Designing a minibinder against a Bacteroidota ABM domain protein

The target was an ABM domain-containing protein from Bacteroidota, and the sequence used may represent just one domain of it. Its binding site combined a helical surface, a short loop and a strand near the C-terminus.

Target sequence: MSIYLTVVVKAKPEHQQEIKTLLYSLPELSKKEEACIEYDVHQSIDDENTFILNEKWESVDGLDLHNDQSYSKEFFASFDKLQEQPIIYRSK

The starting minibinder, 66 residues long: SFVEEAMKHLDPNKRYRVIGERLIDVGEGYVLQVDVYEIDENGDPVDDIEVSAFLLIPKAEWDAAQ

All structures here were computed models, and every binding outcome was a prediction drawn from them rather than a measurement.

At the start, the binder's third strand paired with the target's strand, with backbone hydrogen bonds from binder Glu50 and Ser52 to target Arg90 and Ile88, respectively. Binder Asp35 and Glu50 formed salt bridges with that arginine, while binder Phe54 lay against target Phe76, Phe79 and Ile88. Each variant was made by editing the best binder so far, called the template.

The first variant put leucine in place of Asp25, threonine in place of Ile49 and phenylalanine in place of Leu55, and was predicted to bind more weakly. In the template, the loop residue Ile49 rested on target Tyr89, Asp25 grazed target Lys73, and the Leu55 backbone hydrogen-bonded to target Gln85. The variant could not be placed reliably on the target. Threonine may have offered the tyrosine ring too little nonpolar surface, but the edits were not tested separately.

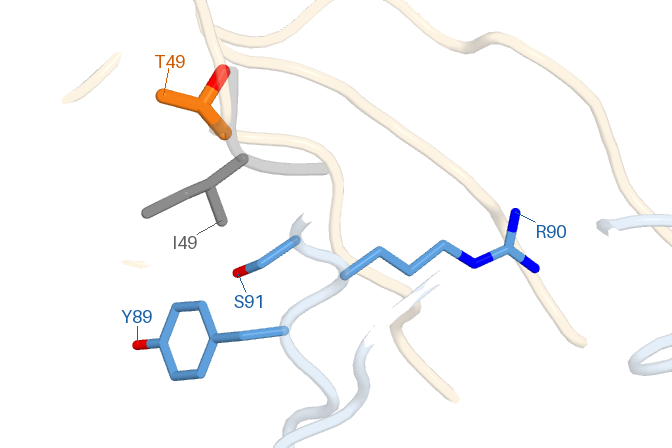
Threonine in place of Ile49 beside target Tyr89, Arg90 and Ser91, with the old side chain gray, the new one orange and target residues blue. Throughout, dashed lines are the polar contacts of just the one model drawn; the discussion ignores those that don't recur across predictions.

Glutamate in place of Arg22, leucine in place of Val51 and arginine in place of Phe54 came out behind in the prediction. Arg22, on the binder's first strand, had formed a salt bridge with target Asp68, and Val51 had touched target Tyr89. No dependable complex emerged. Setting one acid opposite another and putting a charge into Phe54's hydrophobic seat were both plausible costs.

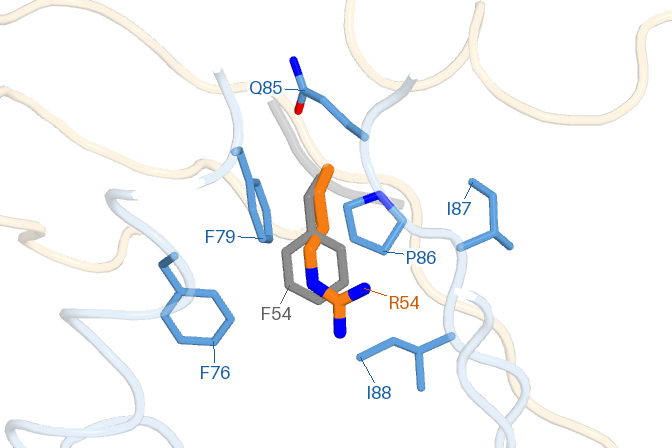
Arginine in place of Phe54, overlaid on the template's pose, near target Phe76, Phe79 and Ile88.

Histidine in place of Arg22, tryptophan in place of Phe54 and phenylalanine in place of Leu56 were together predicted to diminish binding. Binder Phe54 and Leu56 had both leaned on target Phe79, so two larger side chains may have crowded that patch, while histidine would hardly sustain the salt bridge. The modeled arrangement was too uncertain to check either idea.

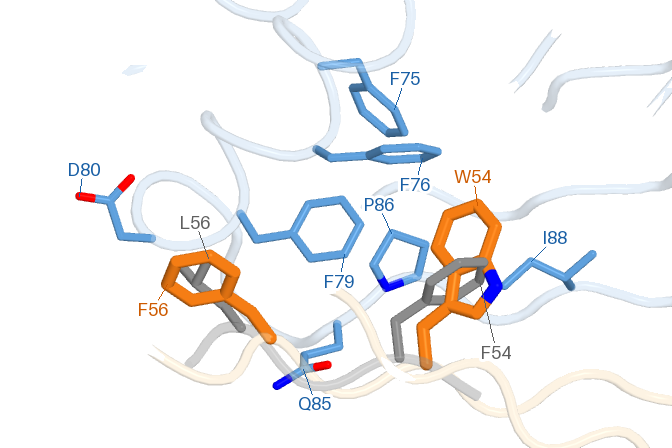
Tryptophan in place of Phe54 and phenylalanine in place of Leu56, with target Phe76, Phe79, Asp80 and Gln85.

With serine in place of His9, alanine in place of Ile49 and lysine in place of Glu50, the complex was predicted to be less stable. His9, in the binder's first helix, had lain against target Gln85. The edits shortened that side chain, trimmed the one covering target Tyr89 and reversed a charge facing target Arg90, leaving no well-defined binding mode.

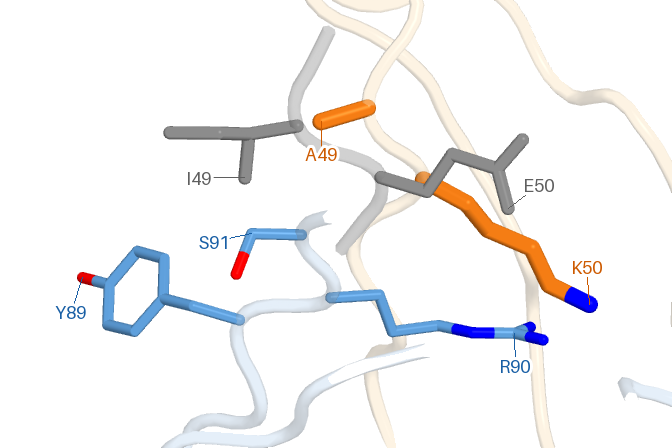
Lysine in place of Glu50 and alanine in place of Ile49, alongside target Tyr89, Arg90 and Ser91.

Lysine in place of Glu50, on its own, was predicted to destabilize the complex. This single edit was enough to leave the binder without a convincing position. Lysine could in principle keep the backbone hydrogen bond to target Arg90, so the likely cause was the exchange of a salt bridge for repulsion between positive charges.

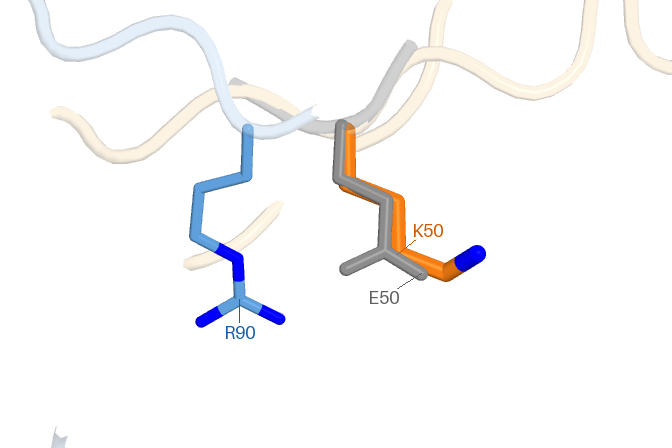
Lysine in place of Glu50, next to target Arg90.

The next variant carried leucine in place of His9, tryptophan in place of Val26 and lysine in place of Ser52, and it fell behind in the prediction. Val26, in a binder loop, had touched target Ala77, and Ser52 had paired with target Ile88. The new contacts could not be trusted, though lysine near target Arg90 or a bulky indole against the helix might each have been unwelcome.

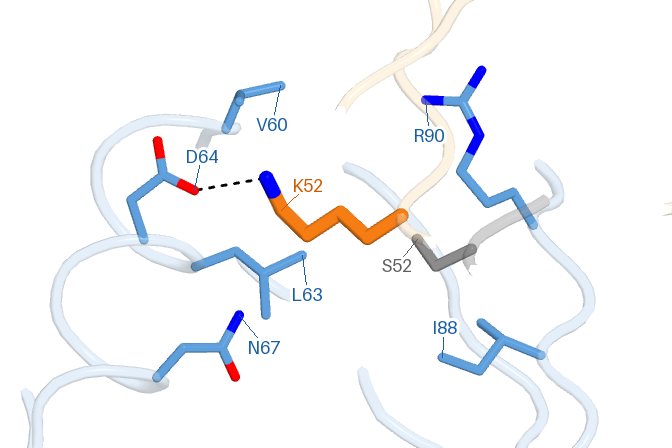
Lysine in place of Ser52, with target Asp64, Asn67, Ile88 and Arg90.

Alanine in place of Ile49, serine in place of Val51 and valine in place of Leu56 gave weaker predicted binding. Both binder side chains on target Tyr89 became smaller, as did the one reaching target Phe79 and Asp80. Lost hydrophobic contact was a reasonable inference, although the model did not settle on a complex.

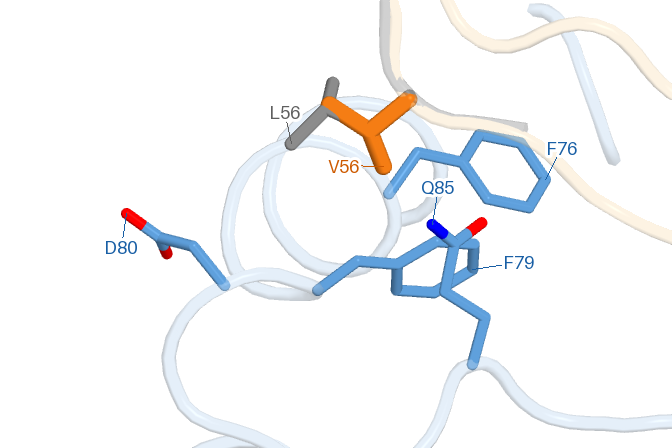
Valine in place of Leu56, superimposed on the template's pose, near target Phe76, Phe79, Asp80 and Gln85.

Asparagine in place of Val26 was predicted to boost binding, and this variant became the template. Where valine had touched only target Ala77, asparagine also reached target Phe76. Farther off, binder Glu50 added packing against target Arg90, and binder Ser52 gained a hydrogen bond to it. These gains apparently outweighed the loss of contacts from binder Leu10 to target Ile87, Arg22 to the backbone of target Asp64, and Ile24 to target Lys73.

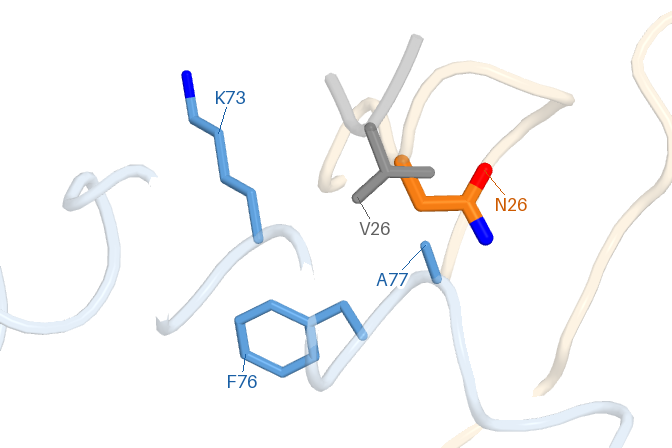
Asparagine in place of Val26, beside target Lys73, Phe76 and Ala77.

Tyrosine in place of Gly29 was predicted to diminish binding. The glycine, on the binder's second strand, had made no steady contact, whereas tyrosine lay against target Ala77 and hydrogen-bonded to its backbone. Binder His9, Leu10 and Arg22 also gained contacts, but packing was lost between Val31 and target Phe79, Glu50 and target Arg90, and Leu56 and target Asp80. In this template, accommodating the ring seemed to cost more than it returned.

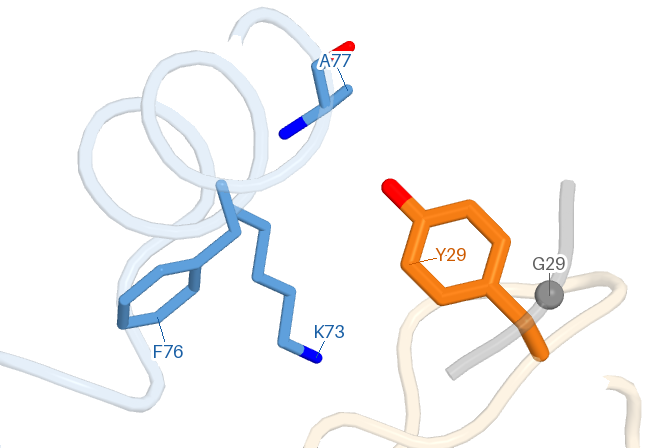
Tyrosine in place of Gly29, with target Lys73, Phe76 and Ala77.

Asparagine in place of His9, tyrosine in place of Gly29 and isoleucine in place of Ser52 came out far behind in the prediction. The edits removed the histidine ring lying on target Gln85 and the serine that hydrogen-bonded to target Arg90. With no credible complex to inspect, the contacts did not explain so large a drop.

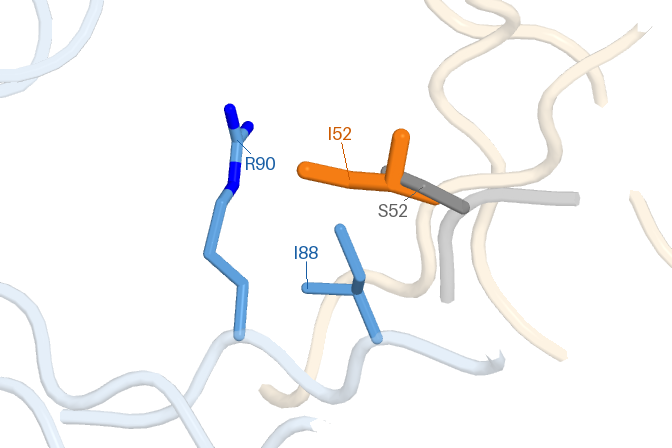
Isoleucine in place of Ser52, near target Ile88 and Arg90.

Asparagine in place of His9, valine in place of Asn26 and tyrosine in place of Gly29 were predicted to boost binding greatly, and all three passed into the template. Tyr29 now hydrogen-bonded to the backbone of target Ala77 and Asp80, and both packed against Asp80 and bonded to its side chain. The restored Val26 held target Phe76 and Ala77, while Asn9 only brushed target Gln85 and Ile87. Binder Leu10 regained target Ile87, and Leu56 gained packing on target Phe79 and Gln85. Since the same tyrosine had fared poorly twice, its effect probably depended on the residues accompanying it, perhaps the nearby valine.

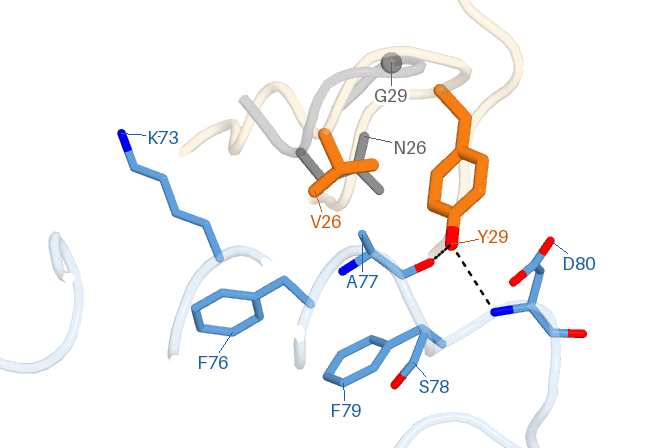
Valine in place of Asn26 and tyrosine in place of Gly29, along target Phe76, Ala77, Phe79 and Asp80.

The variant with leucine in place of Asp47 was predicted to bind much more weakly. Neither residue at this binder loop position made steady contact with the target, yet Val26 lost target Phe76, Leu56 lost its packing on target Gln85, and Ser52 lost its hydrogen bond to target Arg90. The effect was presumably indirect, through the loop's shape or the binder's charge.

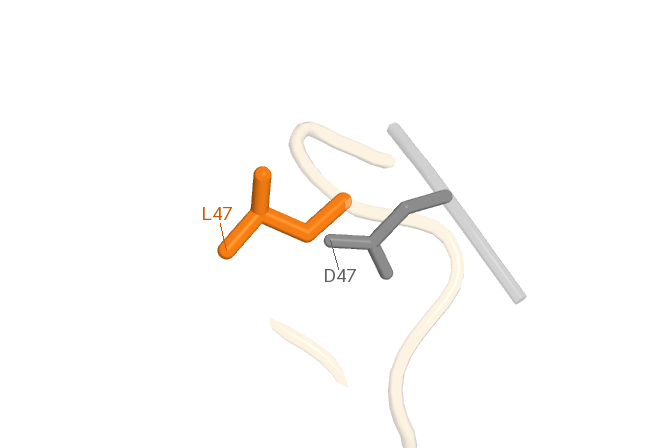
Leucine in place of Asp47, with no target residue close enough to be drawn.

Threonine in place of Val36, lysine in place of Pro45 and isoleucine in place of Ser52 came out ahead in the prediction and were carried forward. Binder positions 36, on the second strand, and 45, in a loop, had no steady target contact before or after. Ile52 kept the backbone pairing with target Ile88 and traded serine's hydrogen bond to target Arg90 for packing against both residues. A beta-branched hydrophobic residue suits a strand and may have helped, but the edit was not isolated, and it had earlier belonged to a combination that fared badly.

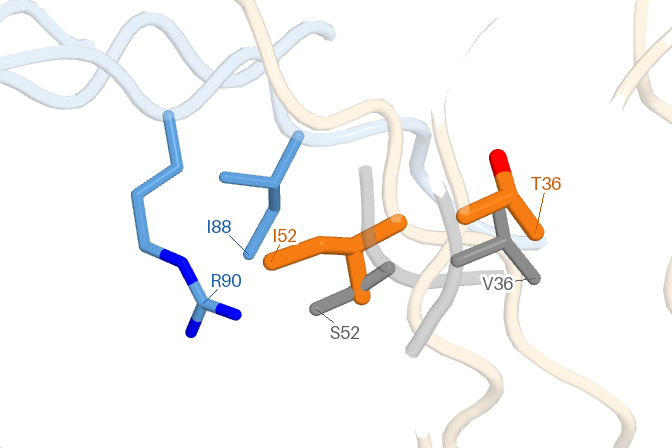
Isoleucine in place of Ser52 and threonine in place of Val36, with target Ile88 and Arg90.

Leucine in place of Val26 was predicted to destabilize the complex. The longer side chain kept target Phe76 but exchanged target Ala77 for Lys73. The backbone of binder Asp25 gained a hydrogen bond to that lysine, while binder Leu56 came away from target Asp80. The loop's contacts seemed to have shifted along the helix to a less favorable fit.

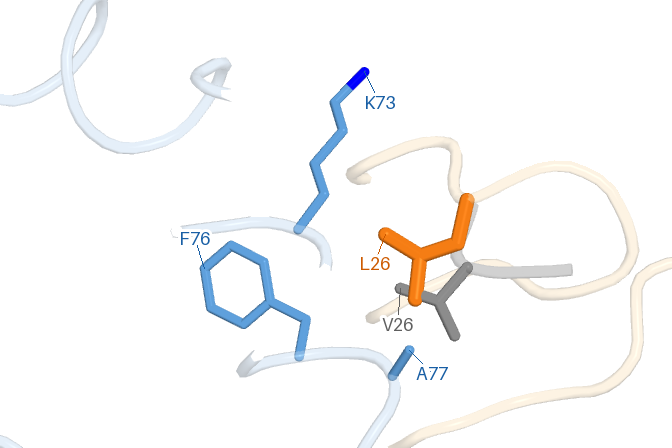
Leucine in place of Val26, beside target Lys73, Phe76 and Ala77.

Predicted binding diminished sharply with valine in place of Ile24, histidine in place of Tyr29 and arginine in place of Ala53. Val24 retained target Phe76 and added Lys73. Tyr29 only grazed target Asp80 in this template, and histidine made no steady contact. Ala53 had skimmed target Pro86, whereas arginine lay on target Ile87, which gained binder Val51 and lost binder Leu10. Arginine may have displaced that leucine, but these modest changes did not fully explain the decline.

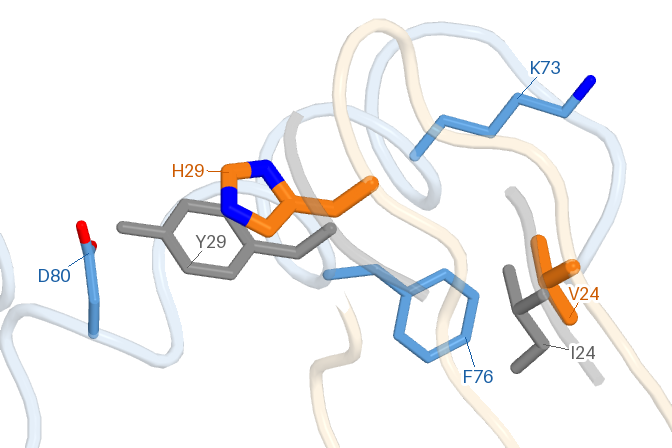
Histidine in place of Tyr29 and valine in place of Ile24, with target Lys73, Phe76 and Asp80.

Methionine in place of Val31, valine in place of Ile49 and tyrosine in place of Ile52 were predicted to destabilize the complex severely. In the template, Val31 met target Phe79, Ile49 met target Tyr89, and Ile52 fitted against target Ile88 and Arg90. The variant had no reliable placement, possibly because methionine and tyrosine overfilled their spaces.

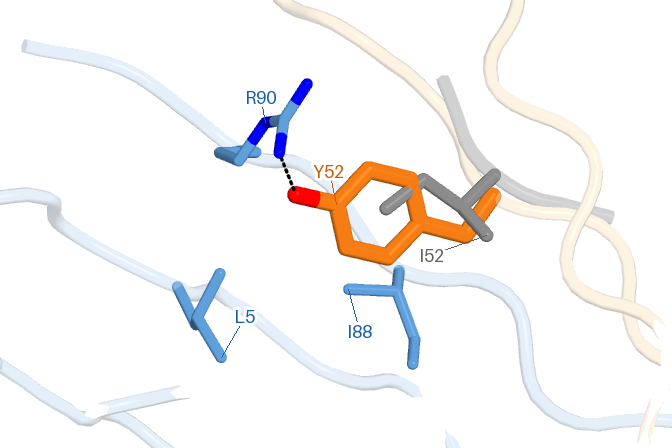
Tyrosine in place of Ile52, near target Leu5, Ile88 and Arg90.

A variant with histidine in place of Asn9, valine in place of Ile49 and glutamate in place of Ile52 came out far behind in the prediction. Its contacts could not be established. Histidine had been tolerated in earlier templates, so suspicion fell more on a carboxylate beside the hydrophobic target Ile88, even with Arg90 nearby, or on reduced cover for target Tyr89.

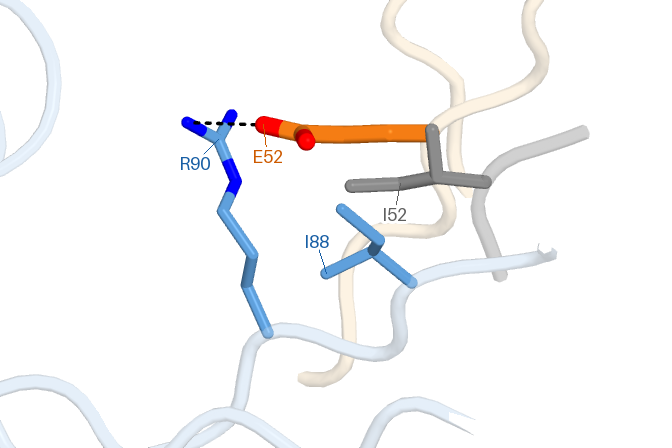
Glutamate in place of Ile52, next to target Ile88 and Arg90.

With arginine in place of Glu50, methionine in place of Leu55 and serine in place of Leu56, the design was predicted to bind far more weakly. Leu55 had been marginal, but Glu50 had supplied a salt bridge to target Arg90, and Leu56 had covered target Phe79 and Asp80. No clear binding mode remained. The charge reversal echoed the earlier lysine, and the small polar serine may have compounded it.

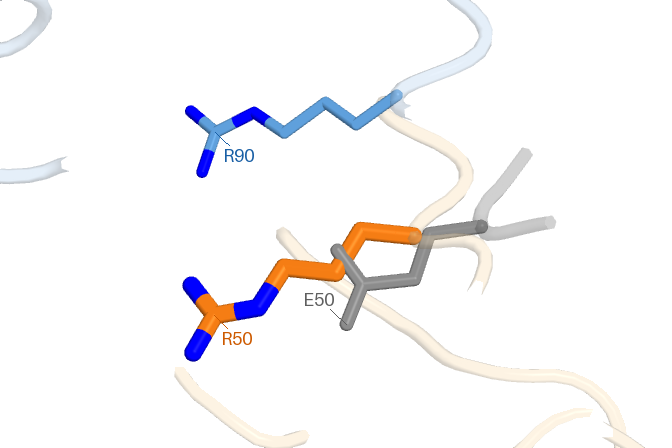
Arginine in place of Glu50, beside target Arg90.

The best design was therefore the template that combined asparagine in place of His9, tyrosine in place of Gly29, threonine in place of Val36, lysine in place of Pro45 and isoleucine in place of Ser52, with position 26 back at valine. It was predicted to bind far more tightly than the starting design, through a confidently modeled interface.

Final sequence: SFVEEAMKNLDPNKRYRVIGERLIDVGEYYVLQVDTYEIDENGDKVDDIEVIAFLLIPKAEWDAAQ

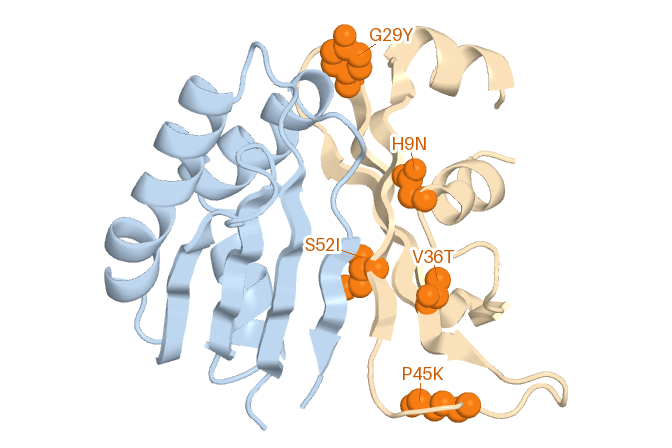
The whole final complex, with the target pale blue, the binder pale orange and side chains that differ from the start shown as orange spheres.

Overall, the predictions favored a binder strand paired with target Ile88 and Arg90, with acidic side chains at binder positions 35 and 50 to meet the arginine. Hydrophobic residues carried the rest of that strand: Ile49 and Val51 on target Tyr89, Ile52 on target Ile88 and Arg90, Phe54 among target Phe76, Phe79 and Ile88, and Leu56 on target Phe79 and Asp80. The binder's compact Ile24, Val26 and Val31 covered the target's helical face, and its Leu10 covered target Ile87. Binder Tyr29 was favored only in company with Asn9 and Val26, and its hydrogen bonds did not persist in the final model.

The clearest things to avoid in the binder were a positive charge at position 50 and leucine in place of either Val26 or Asp47, even though the aspartate lay outside the interface. Less certainly, because those edits came in groups, the predictions also disfavored shrinking the hydrophobic side chains at 49, 51 and 56, and putting charged residues or larger aromatics at 52 and 54.